# Variants of a minibinder against a Thermotoga flagellar protein

The target was a flagellar protein from Thermotoga.

Target sequence: MEYYTELVNAKDVIRPGQNVIVEVSAPEDLEGQYKSSVHDVDFEKRVLTLSMPSFRGRLVPLPRGTRCTVMILDSSAIYVFRTSVLESGRDEDGFPVTKVPFPGRLRKIQRRRFKRIKIFLEGTYRVASRDEPPKRFVTRDFSAGGMLMVVEDILTPEQIIYVTLDLDEDLKLKDHPARVVREAGALETGERMYGVEFLNVPPALERKLVSFVFKKEIEMRNKERSESE

Starting minibinder: DVETIRFTTENGNTLYIEIKDGIFYVTQTRNGEIRTFSIPVAEAIAELRRQFFGEDGIDDDVTDEQIALIFIWRLIELIEDN

In silico complex, binder last:
């Protein structure tokens, strides 16, 4: 497993009900870590309404202009941004709240479940609802949870495709469902890169995929040592 | 079962974390100055829980995994802030 950081679109990750930590470094009398939650979010105006932050169990109406770091907690990731308080008060239902602006993209810190390796594998894919011949792809990276595919055609986020890969004598994916999770760029050839995640992976298959990635990583490391010596 | 994090800022500061046997092993470089330390993962989590939730450190809505991510974020922030 690895930890990583990236920028993500705020509208894809902020939801009401998420736990929040607000950190204030100045002024000294407000310094500390406050517990909060996402009460509401306005993506058009880019205003986040937090439950009024509490410090040691006491609600603190942070003044307008208070600089803070907002950490939104998700099950497997956190999303971080710096901001300053617009206002503290009550919403239309009388609940104590603090409002802050947020940027269009947030810093995500996440633990990867599966190690990724840079490897070129060849395979084919089909789009679920079409009676067409399989189309070719190559990988730029691979893990037990998914891969970065290079393809000729345009795919869209959330699209389901079925991938076929021969990884080893006793390890084959055949028409295995995968979700397109992002576009990762285009090559000068006009080919496009997409990150995909494998769906419905049984535990036995997952162990084989993890073992395959580990085996390939060792082989690549041993090859590099040979060439250096 | 070794987990690693490697991070480099635009100005060349670095952070390397190795997690082995329930211990964070941290190496950071800031402006050419190297600092190393280690802390048990459970101790780092307990300290952050005390900071956020008081001496009990109890909050059923926030998991130890989320607290560990905040610990890592704080280490990243230290090498980015000057």
């Amino acid at each position: 497993m690895e930890y990583y950081t990236e920028l993500v679109n705020a509208k894809d990750v902020i939801r009401p009900g998420q736990n929040v930590i607000v950190e204030v470094s100045a002024p000294e009398d407000l310094e500390g870590q406050y517990k909060s939650s996402v009460h509401d979010v306005d993506f058009e105006k880019r205003v986040l309404t937090l439950s009024m932050p509490s410090f040691r169990g006491r609600l603190v109406p942070l003044p307008r202009g208070t600089r803070c770091t907002v950490m939104i907690l998700d099950s497997s990731a956190i999303y971080v941004f710096r901001t300053s308080v617009l206002e503290s008060g009550r919403d239309e239902d009388g609940f104590p709240v603090t409002k802050v602006p947020f940027p269009g993209r947030l810093r995500k810190i996440q633990r990867r479940r599966f190690k990724r390796i840079k490897i070129f594998l060849e395979g084919t894919y089909r789009v679920a609802s079409r009676d067409e011949p399989p189309k070719r792809f190559v990988t730029r990276d691979f893990s037990a949870g998914g891969m970065l595919m290079v393809v000729e055609d345009i795919l869209t986020p959330e699209q389901i495709i079925y991938v076929t890969l021969d990884l080893d004598e006793d390890l084959k994916l055949k028409d295995h469902p995968a979700r397109v999770v992002r576009e990762a760029g285009a090559l000068e050839t006009g080919e496009r890169m997409y990150g995909v995640e494998f769906l419905n992976v049984p535990p036995a298959l997952e162990r084989k995929l993890v073992s395959f990635v580990f085996k390939k990583e060792i082989e690549m490391r041993n090859k590099e040592r040979s060439e250096s010596e | 079962d070794v987990e690693t994090i490697r991070f480099t800022t635009e100005n060349g500061n670095t952070l390397y974390i190795e997690i082995k046997d329930g211990i964070f092993y941290v190496t950071q470089t800031r402006n050419g100055e190297i600092r190393t330390f280690s802390i048990p993962v459970a101790e780092a989590i307990a300290e952050l829980r005390r900071q956020f939730f008081g001496e009990d450190g109890i909050d059923d809505d926030v998991t130890d995994e989320q607290i560990a991510l905040i610990f890592i974020w704080r280490l990243i922030e230290l090498i980015e802030d000057n």

All structures and effects on binding described here were computed, and are best read as plausible estimates rather than measurements.

## 1. R74->L

The R74->L design was predicted to bind worse than the starting minibinder, which remained the reference, the best design so far. In the binder's second helix, R74 had formed a salt bridge with target E23, a pairing that leucine cannot make. That loss was a plausible cause, but the new pose was too uncertain to interpret.

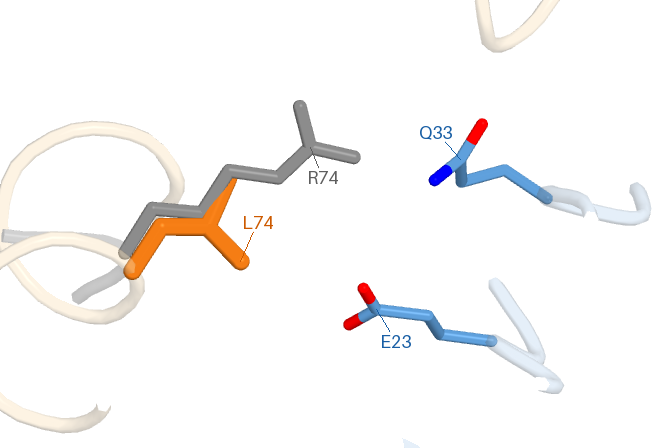
R74->L beside target E23 and Q33, with the old side chain in gray, the new one in orange and target residues in blue. The close-ups each come from a single predicted structure, whose polar contacts are dashed; the text counts only contacts that most of the models share.

## 2. V62->M/I70->M

In a word, predicted binding with V62->M/I70->M was worse. Binder loop residue V62 had rested against target N19 and L73, whereas methionine kept only L73. In the second helix, M70 retained target M71 and L73 but traded I78 for I21, which binder F52 no longer touched. Flexible methionines may have fitted less snugly than the branched originals, though neither edit could be blamed alone. Both were dropped.

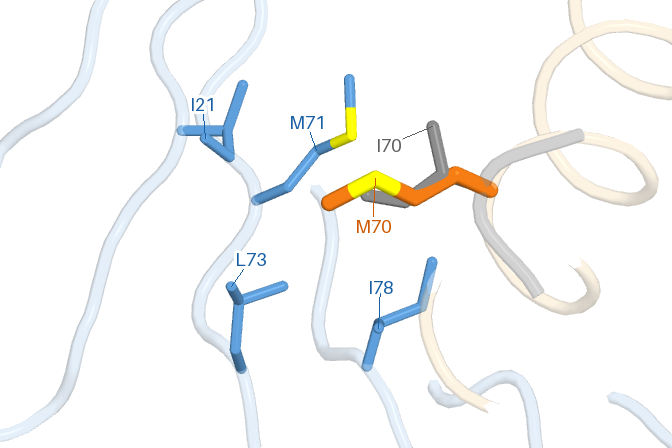
I70->M with target I21, M71, L73 and I78.

## 3. W73->Q

Calculations indicated that W73->Q favored complex formation. The tryptophan, in the second helix, had covered target M71, V80 and I109. Glutamine kept the latter two and added a hydrogen bond to target R107, while binder E77 lost its salt bridge to target R82. A slimmer side chain with a polar tip may have suited this border between nonpolar and charged surface. This design became the reference.

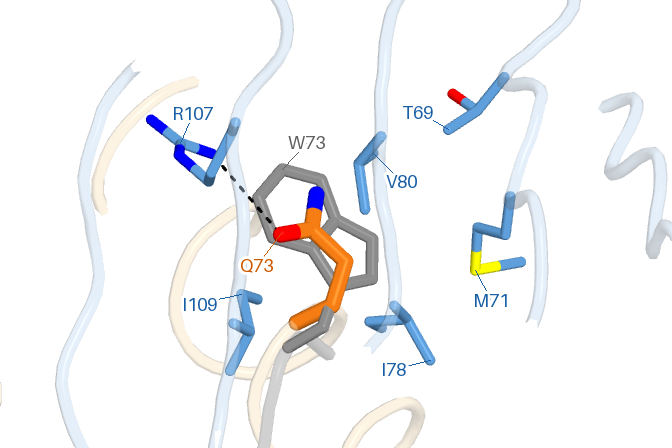
W73->Q with target T69, M71, I78, V80, R107 and I109.

## 4. I76->V

Under I76->V, predicted affinity went down, and the edit was discarded. In the second helix, I76 had only grazed target T5, R107 and I109, and the shorter valine grazed R107 alone. Contacts this faint did not clearly explain the decline.

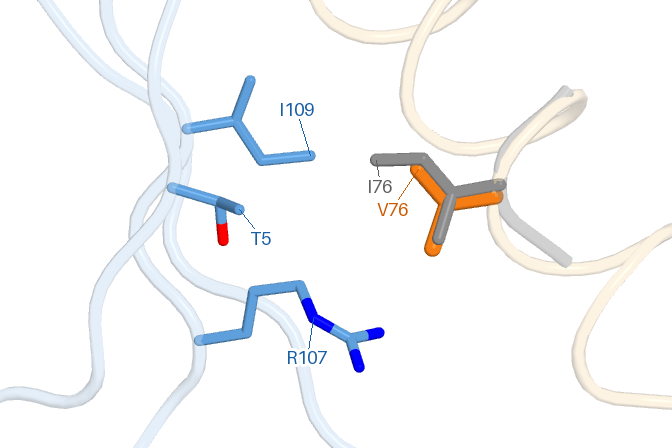
I76->V near target T5, R107 and I109.

## 5. I5->F

The modelled affinity of the I5->F design increased. On the binder's first strand, isoleucine had touched only target Y3. Phenylalanine lay along target Y3, Y4 and T5, and binder E3 gained packing against target R111. The broad ring probably helped by covering more of the target's N-terminal strand. The edit joined W73->Q in the reference.

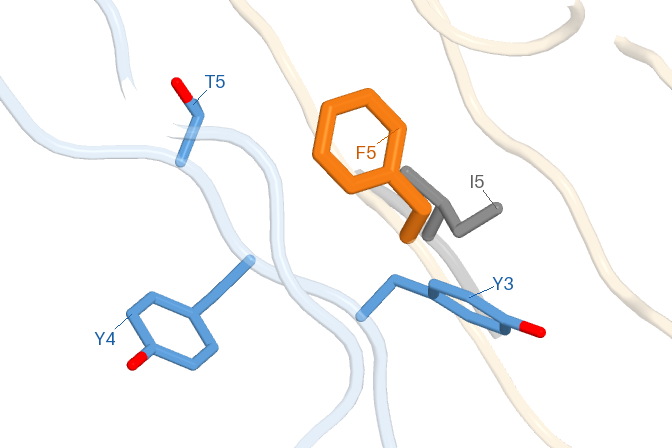
I5->F with target Y3, Y4 and T5.

## 6. Q73->W

When Q73->W was introduced, the predicted complex was about as tight as before. Glutamine touched target V80 and I109 in this reference, without its earlier hydrogen bond. Tryptophan added target T69, R82 and R107. Binder E77 regained its salt bridge to target R82, but binder E80 lost its own to target R107. These changes may have offset one another, and glutamine's earlier advantage appeared to depend on context. Q73 stayed.

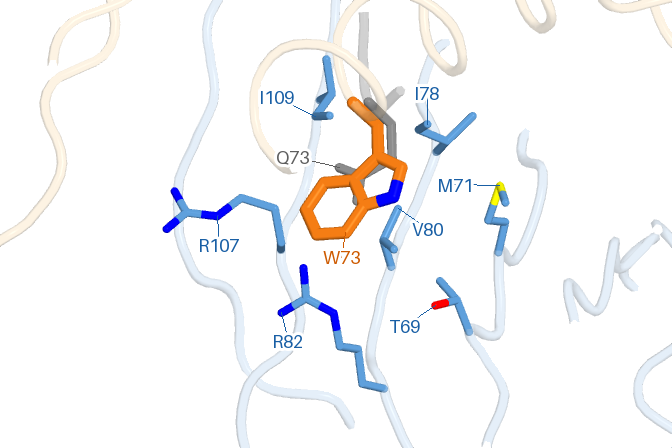
Q73->W among target T69, M71, I78, V80, R82, R107 and I109.

## 7. D61->Y

The D61->Y design was expected to bind about as well as the reference. In the binder's loop, D61 had made a backbone hydrogen bond to target N19 and a salt bridge to target K35. Tyrosine kept the former, lay against target N19, I21 and K35, and hydrogen-bonded to the backbone of target V20 and S36. The added contacts perhaps only repaid the lost charge pair, and D61 was retained.

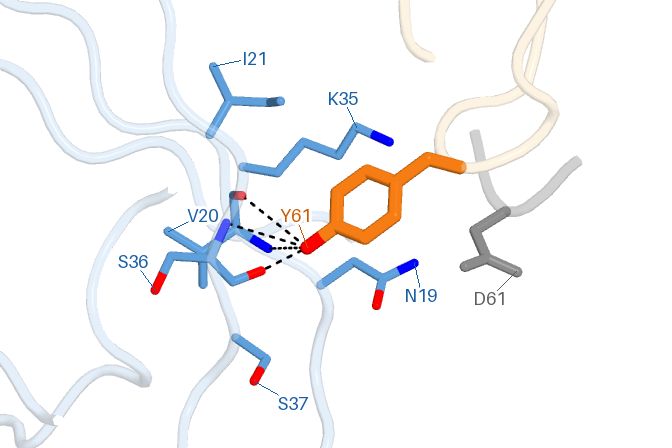
D61->Y with target N19, V20, I21, K35, S36 and S37.

## 8. Q66->W

The computed effect of Q66->W was, in a word, neutral. In the second helix, Q66 had touched target L73 and hydrogen-bonded to the backbone of target D74. Tryptophan spread over target L73, D74 and S75, bonding instead to the backbone of S75 and A77. The larger footprint brought no evident benefit, so the reference stood.

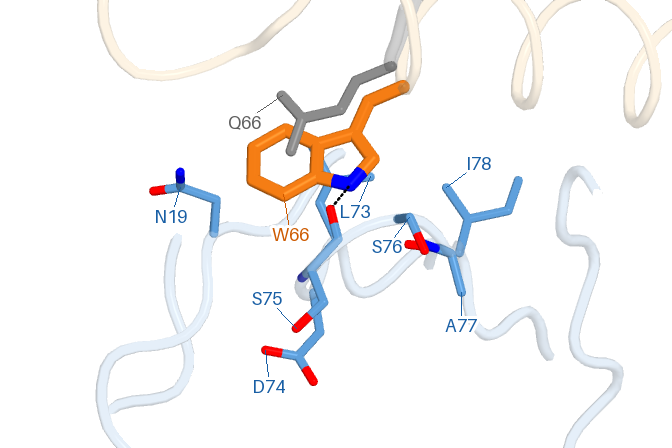
Q66->W with target N19 and the stretch from L73 to I78.

## 9. I72->A

Calculations indicated that I72->A strongly disfavored complex formation. From the second helix, I72 had pressed against target Y3, whereas alanine merely brushed target I109. Binder E3 also lost its packing against target Y3 and R111. Shortening the side chain probably left a gap beside the tyrosine ring. I72 was kept.

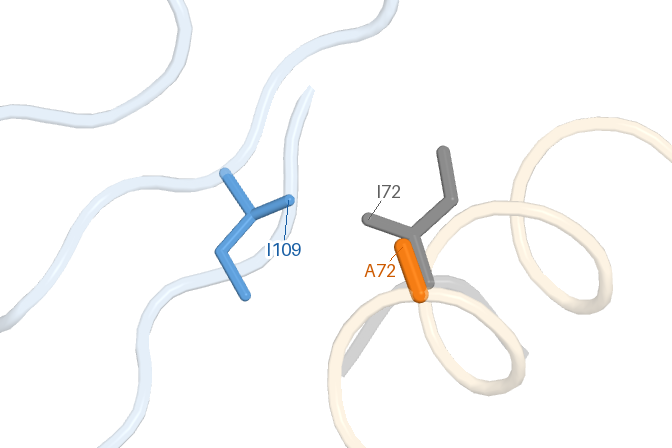
I72->A near target I109, with the old binder superimposed on the new pose.

## 10. Q66->N

Under Q66->N, predicted affinity held steady. Although one methylene shorter, asparagine preserved both the contact with target L73 and the hydrogen bond to the backbone of target D74. Together with the tryptophan design, this suggested that size mattered little among side chains able to make such contacts. The reference kept Q66.

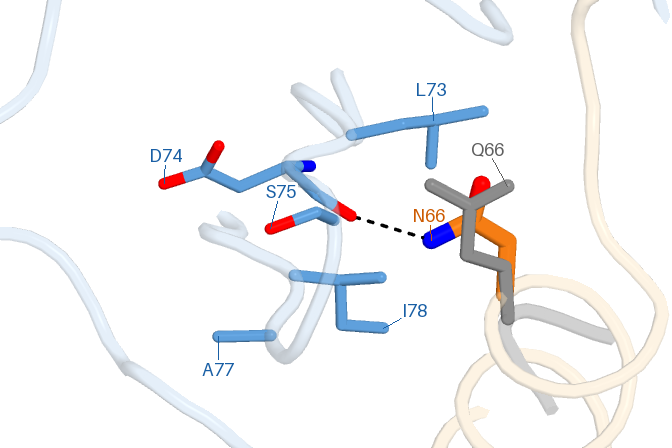
Q66->N with target L73, D74, S75, A77 and I78.

## 11. F7->Y

The computed affinity of the F7->Y design was maintained. On the first strand, F7 had leaned on target T5 and R107. Tyrosine still met T5 but engaged R107 through a hydrogen bond. Because a hydroxyl gives up bonds to water to make such a contact, the exchange may have been roughly even. The edit was not adopted.

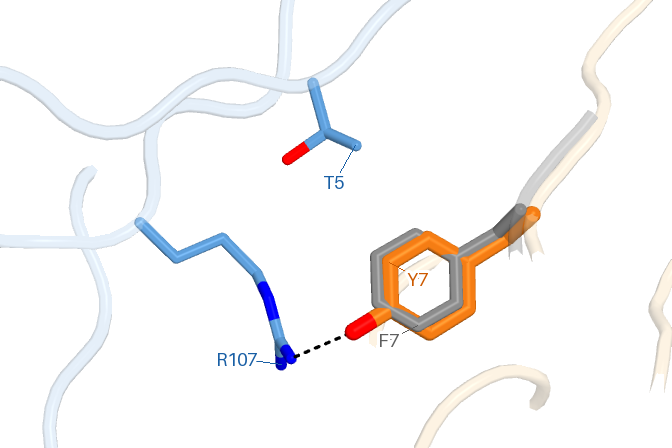
F7->Y with target T5 and R107.

## 12. R30->V/F52->I

With R30->V/F52->I introduced, the complex was predicted to be tighter. Binder position 30, on the third strand, had no lasting target contact with either side chain. In the first helix, I52 met target I21 and Q33, just as F52 had. Elsewhere, binder E77 gained a hydrogen bond to target T69, and binder E3 lost packing against target R111. These shifts gave no clear explanation, and neither edit could be credited alone. Both entered the reference.

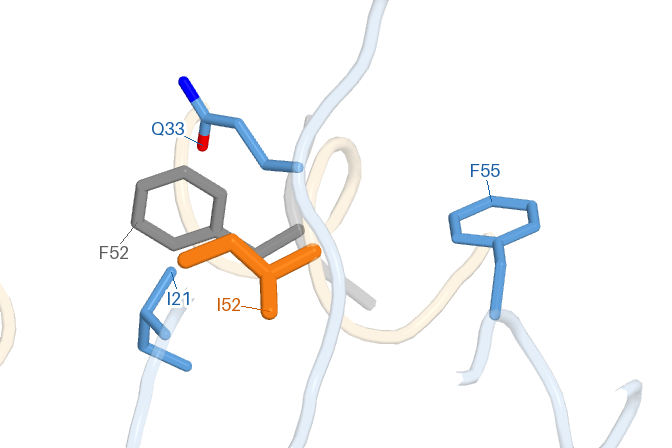
F52->I with target I21, Q33 and F55.

## 13. D81->L

The D81->L design was predicted to bind about the same as the reference. Near the end of the second helix, D81 had formed a salt bridge with target R82, while leucine found no stable partner. Binder E3 regained packing against target R111. The bridge seemed dispensable, as charge pairs near chain ends often are, but with no gain from the edit, D81 remained.

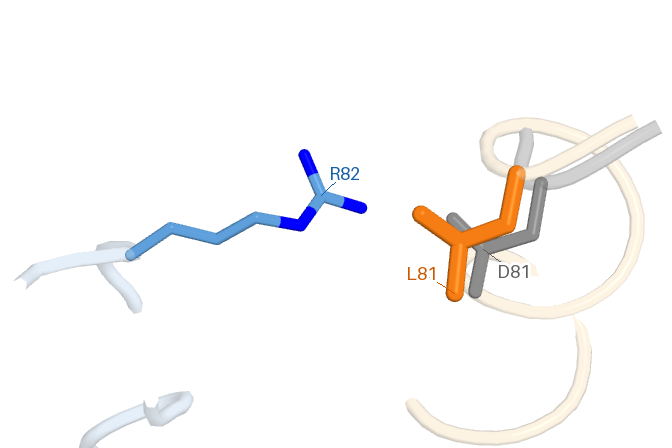
D81->L beside target R82.

## 14. E3->K/I72->L

Put in one word, modelled binding with E3->K/I72->L was worse. On the first strand, E3 had touched target Y3 and formed a salt bridge with target R111. Lysine lay against both, bringing two positive charges together. Binder L72 preserved the contact with target Y3. Repulsion was the likelier cause, although a poorer fit of leucine could not be excluded. Neither edit was kept.

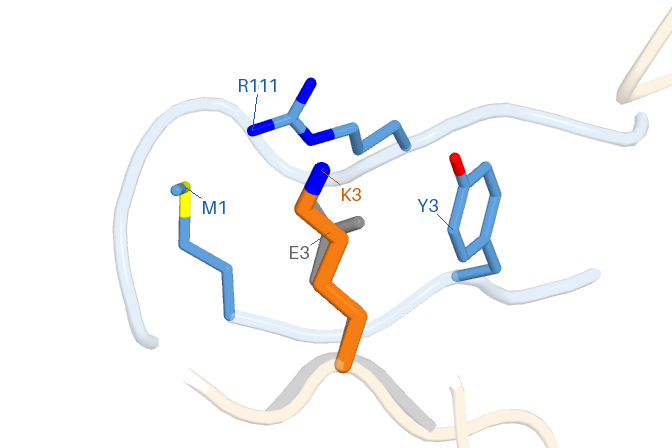
E3->K with target M1, Y3 and R111.

## 15. V62->N/E80->K

Calculations indicated that V62->N/E80->K greatly disfavored complex formation. In the loop, V62 had rested on target L73, but polar asparagine scarcely reached it or target N19. In the second helix, E80 had paired with target R107, whereas lysine sat near the like charge of target R82. The salt bridge from binder D59 to target K35 also disappeared. Both a disturbed loop and the charge reversal may have contributed, and both edits were rejected.

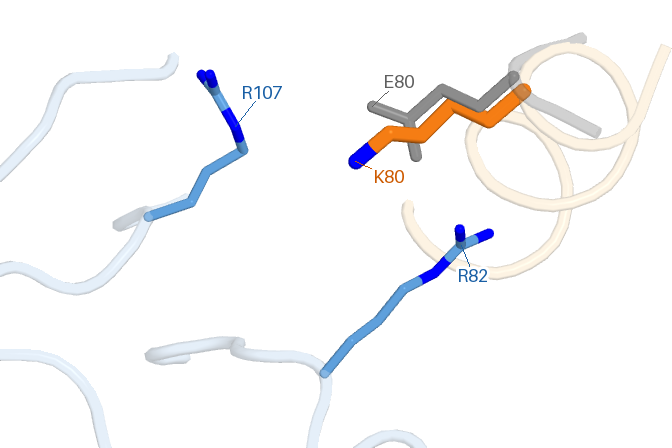
E80->K with target R82 and R107.

## The preferred design and what the target favors

The best design was design 12, which carried I5->F/R30->V/F52->I/W73->Q and was predicted to bind far better than the starting minibinder.

Final sequence: DVETFRFTTENGNTLYIEIKDGIFYVTQTVNGEIRTFSIPVAEAIAELRRQIFGEDGIDDDVTDEQIALIFIQRLIELIEDN

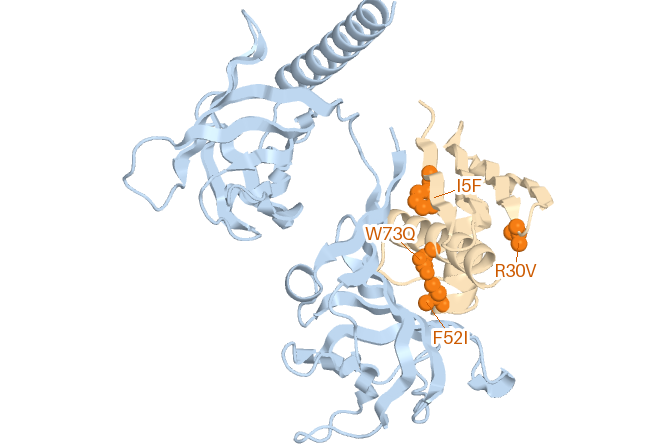
The final complex, with the target in pale blue, the binder in pale orange and side chains that differ from the start as orange spheres.

The predictions favored generous nonpolar packing around target Y3, with an aromatic ring at binder position 5 and a bulky aliphatic residue at 72. Binder L69, which was never varied, and I70 covered the neighboring surface, including target M71, L73, I78 and I109. The preferred design also had branched nonpolar residues at binder positions 52, 62 and 76, while glutamine at 73 did at least as well as tryptophan.

Around this core, the predictions favored complementary charges: binder E3, R74 and E80 opposite target R111, E23 and R107, respectively, although the evidence for E3 and E80 came from paired edits. Binder positions 7, 61, 66 and 81 tolerated the substitutions tried, and extra contacts alone did not ensure a gain. The predictions argued against trimming binder I72 or I76, removing the charge of R74, pairing methionines at 62 and 70, or placing lysines beside the target's arginines.